Target, Peptidase inhibitor I9 from Candidatus Methanoperedens nitroreducens: MSKITEELSKKIEEAERIDPNQKIPVIVTFDPDLDISAIERAGLHIRNKFPEINAVSGTVTASAAKRISEIKGVKIIEYDSRVYAL

Starting nanobody (VHH): QVQLVESGGRLVQTGGSLRLSCAASGDVGRVVFTGWFRQAPGKEREFVAAITRNVGLTYYADSVAGRFTISRDNAKNTVALQMNSLKPEDTAIYYCAATGTDPLDIVVYYWGQGTQVTVSS

Co-folded model of the target and the binder:
């Protein structure tokens, strides 16, 4: 899946082994005409919006990340390392 | 706190090219994207181009798509805007901007002081 970055893929695999309900911080980037509600319905709890780059950040389970990657109009899902950049 | 310093703005002829540079310093780990906005006299500041910090996805306003190219050098924390086929309507102050969140997860914009680009007929 070219939409899911390598770092996020590793976080997804770890969550699937250890705790499938674990929330993973992500940034989802999408085409300008995609309705954000589709991403929310697939399981993203949105925390921030970045309208200039058609992106939202928030949290997902491993299964939600996979569902979001299948949405037509989603470009990239990446791990949001900002949560740990202190 | 993220500090941004632009350089490269100058007078050029219509059809010419120009490269702007933006150096970022400080706490860049919370930045989601760095990019360029511009403000022409009598107009509101408008988005020009952006590049995401981690993946390097690029975005352009319709008015510059195909003529401008944004690029990054994460090792030097710099972002550049290559502007080709310049038109008089590209005349503006160009601001480097970085967007992310503060430690309380509130969206913030950091701005440089701006660099003047003037495109003569």

The site spans the target's strand residues I27, T29, R47 to F50, I76 and E78, a loop carrying E52 and I53, and helical R82. All three nanobody CDRs reach it, and framework residues F37 and F47 rest against target E52. Numbering runs sequentially along each chain, without an antibody scheme. Every structure and binding effect here comes from computation, and none from experiment. Each mutant is compared with the working design, the best one so far.

Binder L57, in CDR2, lies against target T29 and I76. What does L57M do?

Prediction: Binding is expected to stay about the same, so leucine remains. Methionine keeps both contacts and reaches target K75, but the extra reach brings no evident benefit.

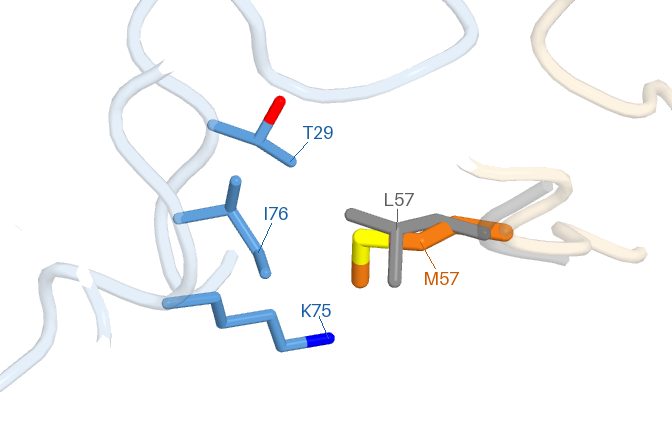
L57M near target T29, K75 and I76, with the old side chain gray, the new one orange and target residues blue. Throughout, dashed lines are the polar contacts of just the one model drawn; the discussion ignores those that don't recur across predictions.

Binder Y59, also in CDR2, touches target T29 and I53 and hydrogen-bonds to the I53 backbone. How does Y59V fare?

Prediction: It is a better predicted binder and becomes the working design. Valine retains only the I53 contact, and binder D105 stops nestling against target R47. A compact hydrophobic group may fit beside I53 well enough to outweigh the lost hydrogen bond.

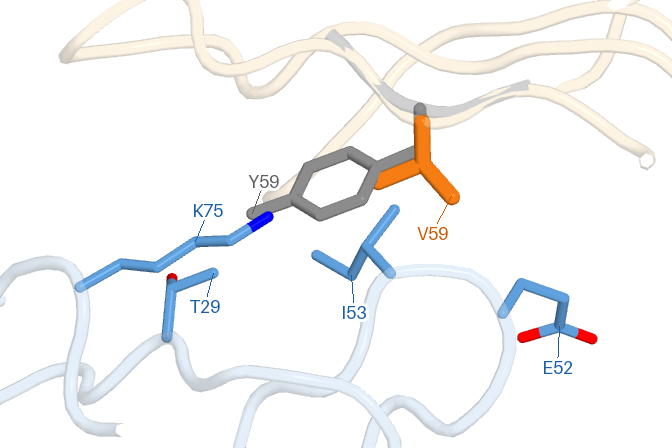
Y59V beside target T29, E52, I53 and K75.

Binder I106, in CDR3, has no lasting contact with the target. What follows from introducing a negative charge with I106E?

Prediction: The mutant performs about equally in silico and is set aside. Glutamate finds no partner either, which probably explains the indifference. Binder R30 moves away from target R82, losing a backbone hydrogen bond, at no apparent net cost.

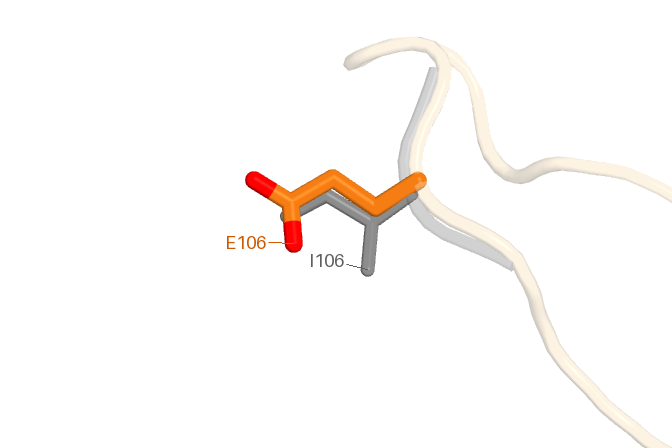
I106E, with no target residue close enough to draw.

Binder V107, in CDR3, sits against target N48. What happens with the longer side chain of V107L?

Prediction: The swap is expected to hurt, and valine stays. Leucine trades N48 for target F50, while binder D105 regains its close fit with target R47 and binder R30 shifts away from target R82. These mixed changes offer no clear cause.

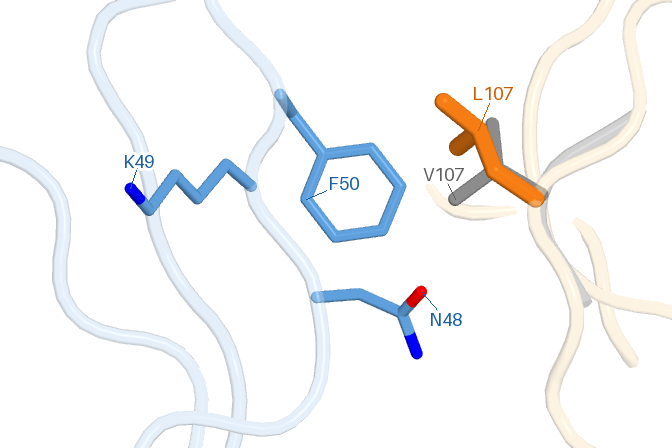
V107L with target N48, K49 and F50.

Binder R30, in CDR1, hydrogen-bonds to the backbone of target R82, placing two positive charges close together. How does R30A compare?

Prediction: It is predicted to bind more weakly, so arginine is retained. Alanine only grazes R82. Any relief from repulsion seems insufficient to make up for losing arginine's reach and hydrogen bonding.

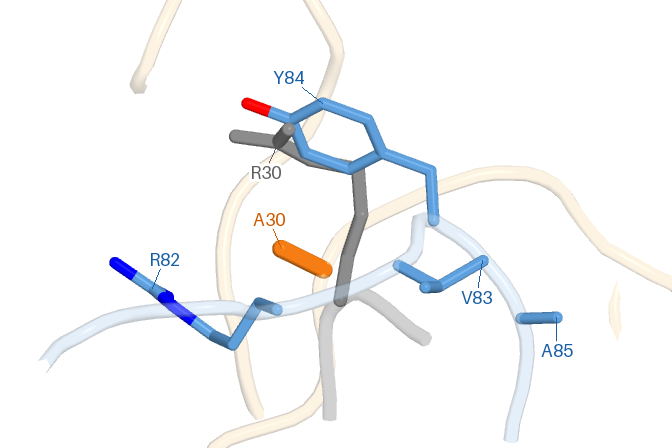
R30A near target R82, V83, Y84 and A85.

Binder G100, in CDR3, just brushes target F50 and R82. What does adding a methyl group through G100A do?

Prediction: The mutant underperforms badly in silico and is dropped. Alanine makes no lasting target contact, binder N54 loses its hydrogen bond to target E78, and binder R30 drifts from target R82. The loop may need a backbone shape or close approach that only glycine allows.

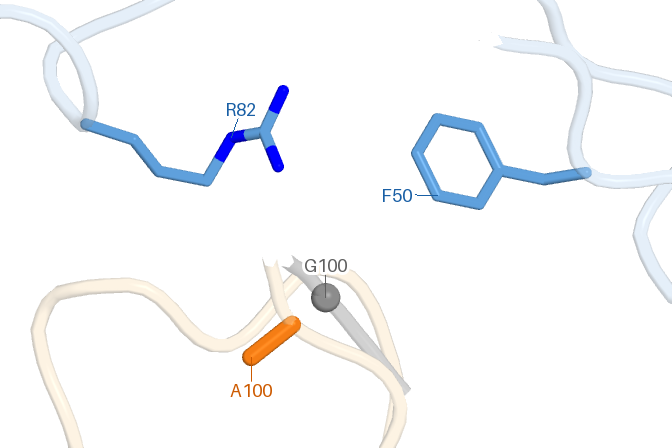
G100A beside target F50 and R82.

Binder T52, in CDR2, makes glancing contact with target I53. What comes of placing a large aromatic ring there with T52W?

Prediction: This is a far poorer predicted binder, and threonine stays. The complex cannot be modelled reliably, so there are no new contacts to interpret. Tryptophan is plausibly too large for the space.

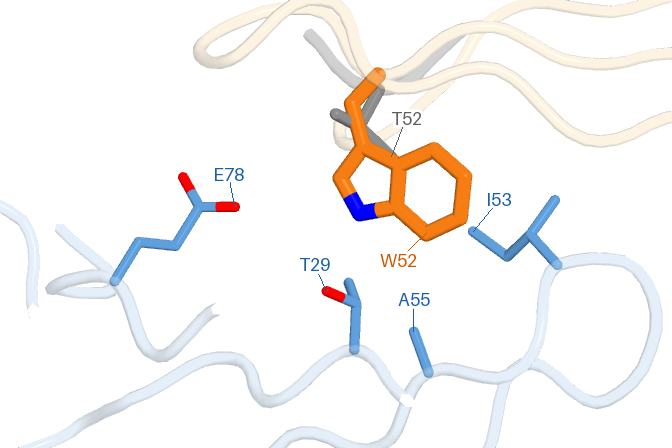
T52W with target T29, I53, A55 and E78.

Binder F33, in CDR1, lies against target F50, E52 and I53. What is the effect of F33H?

Prediction: The swap is expected to help and joins the working design. Histidine keeps F50 and I53 but leaves E52. Binder T52 now settles against target I53, and binder D105 against target R47. A smaller, more polar ring may let the surfaces close together while sparing the acidic E52 a greasy neighbor.

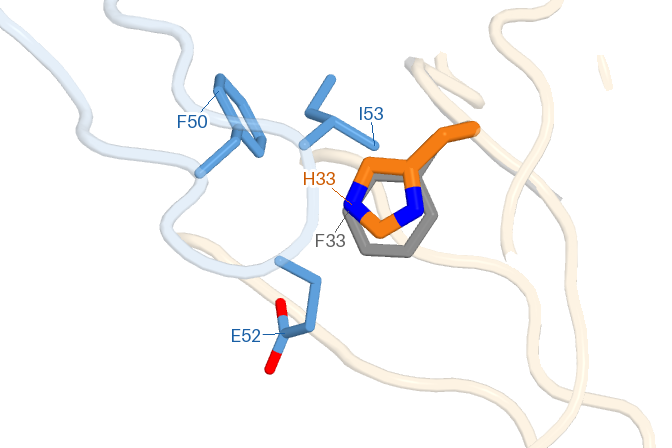
F33H among target F50, E52 and I53.

Binder T99, in CDR3, rests on target F50. How does T99V, which replaces a hydroxyl with a methyl, perform?

Prediction: It is predicted to bind more tightly and is carried forward with Y59V and F33H. Valine meets the same F50. Since the two side chains are similar in shape, the gain likely comes from offering the aromatic ring a fully nonpolar surface.

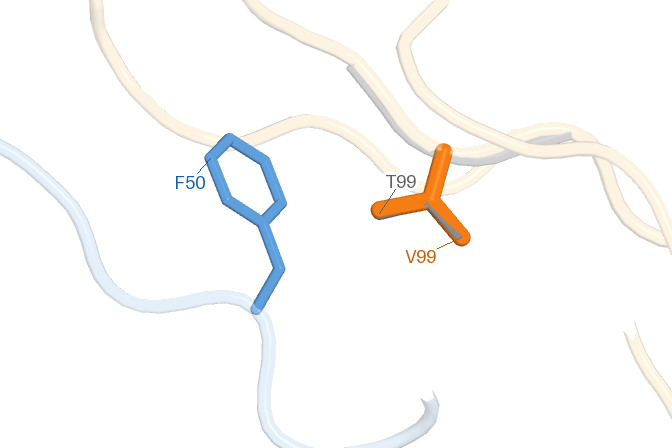
T99V against target F50.

Binder V107 now touches both target N48 and F50. What does V107L do in this background?

Prediction: Modelled binding is essentially unchanged, and valine remains. Leucine again contacts F50 without N48. The same swap was expected to hurt earlier, so its cost seems to depend on the surrounding residues, though it brings no gain in either setting.

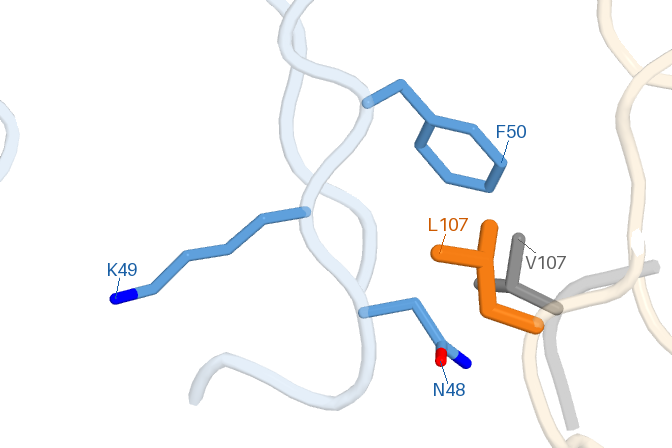
V107L alongside target N48, K49 and F50.

Binder L57 still meets target T29 and I76. Does moving the side-chain branch with L57I matter?

Prediction: The two perform much alike in silico, so leucine is kept. Isoleucine makes the same contacts. Together with methionine, this suggests that the patch accepts various medium-sized hydrophobic groups.

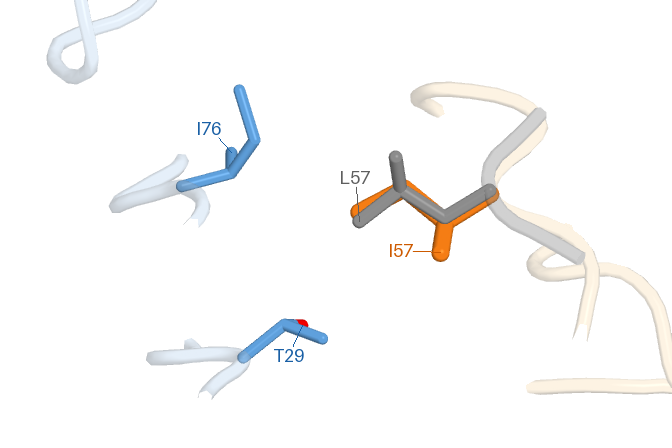
L57I next to target T29 and I76.

Binder D105, in CDR3, now forms salt bridges with target R47 and R82, and hydrogen-bonds to target N48 through both backbone and side chain. What does D105S do?

Prediction: It is predicted to bind much more weakly, and aspartate stays. Serine still touches R47 and keeps the backbone bond to N48, but both salt bridges and the side-chain bond vanish. Binder R30 also moves off target R82. A negative charge between the two arginines appears to be a major anchor.

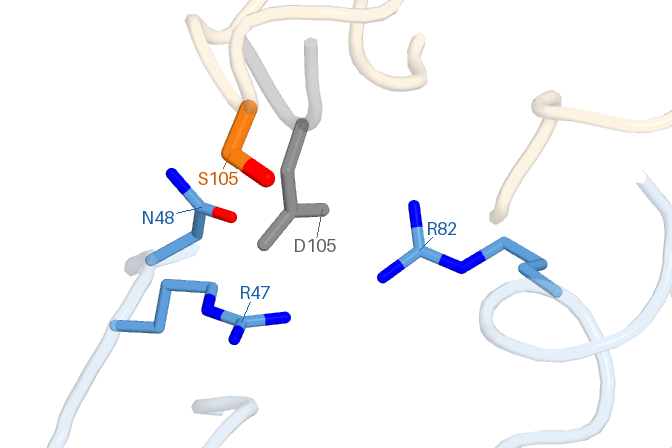
D105S with target R47, N48 and R82.

Binder V59 contacts target I53. With H33 and V99 in place, what happens when V59Y restores the original tyrosine?

Prediction: The reversal underperforms in silico, so valine is retained. Tyrosine touches I53 and recovers the hydrogen bond to its backbone. As before, that bond does not seem to compensate for accommodating a bulky ring.

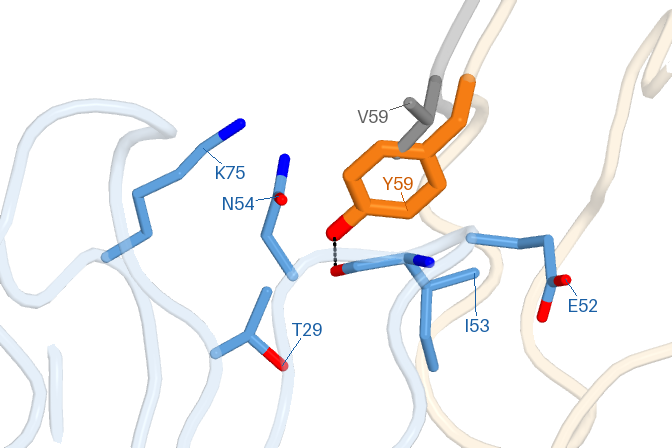
V59Y near target T29, E52, I53, N54 and K75.

Binder T101, in CDR3, hydrogen-bonds to target R82. What results from T101S, which keeps the hydroxyl and removes the methyl?

Prediction: The swap is expected to hurt greatly and is discarded. Serine preserves the hydrogen bond, but binder D105 loses its salt bridge to R82. Threonine's branch may steady the loop so that both residues can engage that arginine together.

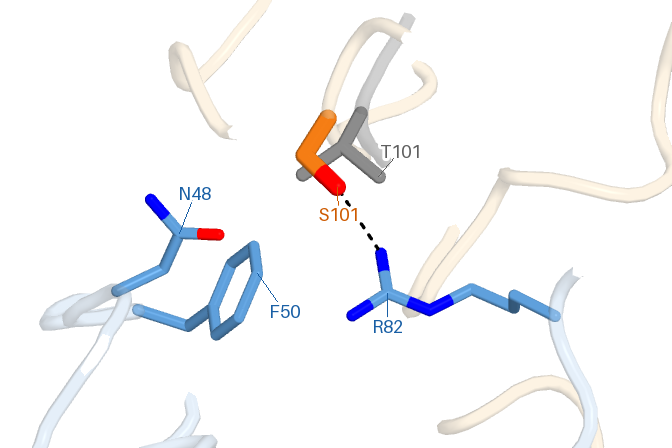
T101S with target N48, F50 and R82.

Binder V59 has target I53 as its partner. How does V59L, one carbon larger, compare?

Prediction: Leucine makes a poorer predicted binder, leaving valine in place. It still touches I53, but binder V32 loses target I27 and binder D105 loses its salt bridge to target R82. Both larger residues tried here trail valine, suggesting that extra bulk disturbs how the nanobody sits.

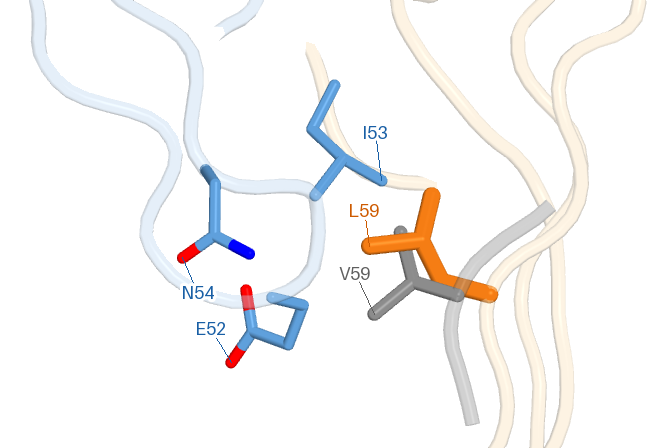
V59L beside target E52, I53 and N54.

Binder G29, in CDR1, skims target R82. What does the long, positive side chain of G29R do?

Prediction: Little change in binding is expected, and glycine stays. Arginine makes only light contact with target R82, A85 and L86, while binder V107 loses target F50. The position probably lies at the rim, where a side chain fits but contributes little.

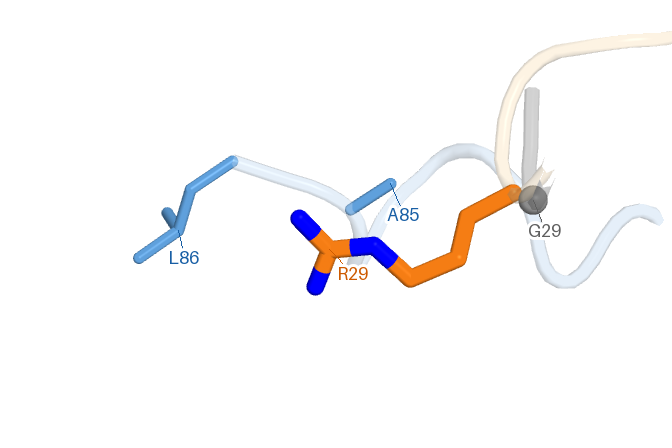
G29R near target A85 and L86.

Binder G100 remains in faint contact with target F50 and R82. What happens with a branched hydrophobic group, G100I?

Prediction: The mutant is predicted to bind far more weakly, so glycine is kept. Isoleucine gains no stable contact. Binder T101 loses its hydrogen bond to target R82 and meets target F50 instead, binder V32 leaves target I27, and binder R30 withdraws from R82. As with alanine, a side chain here seems to distort the loop and its surroundings.

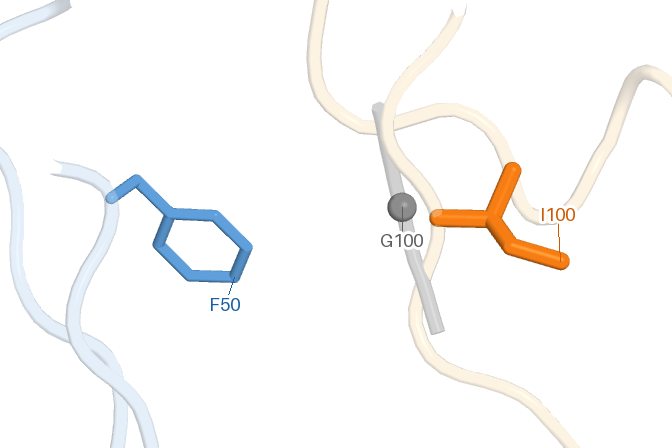
G100I next to target F50.

The best design overall carries F33H+Y59V+T99V. It far outperforms the starting nanobody in silico, and its interface is modelled with confidence.

Final sequence: QVQLVESGGRLVQTGGSLRLSCAASGDVGRVVHTGWFRQAPGKEREFVAAITRNVGLTVYADSVAGRFTISRDNAKNTVALQMNSLKPEDTAIYYCAAVGTDPLDIVVYYWGQGTQVTVSS

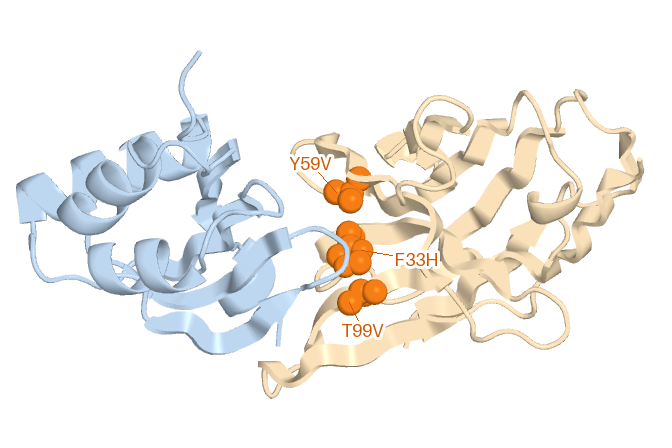
The final complex, with the target pale blue, the binder pale orange and the side chains that differ from the start as orange spheres.

The predictions favor a binder that covers target F50 and I53 with compact side chains: valine at binder positions 99 and 59, and histidine at 33, which touches both. Binder V32 and V107 also surround F50, while leucine, isoleucine or methionine at 57 serves the target's T29 and I76 patch about equally.

On the polar side, they favor aspartate at binder 105 to bridge target R47 and R82, supported by threonine at 101 and glycine at 100. Binder R30 is worth keeping for its hydrogen bonds to the backbone of target R82 and A85, despite the neighboring positive charge. Binder N54 and Y109 hydrogen-bond to target E78 and E52 respectively, though neither is tested by a swap.

The changes to avoid, by these predictions, are a side chain at binder 100, a large ring at 52, extra bulk at 59, and trimming 101 or 105 to serine. Adding charge at binder 29 or 106 is expected to gain nothing.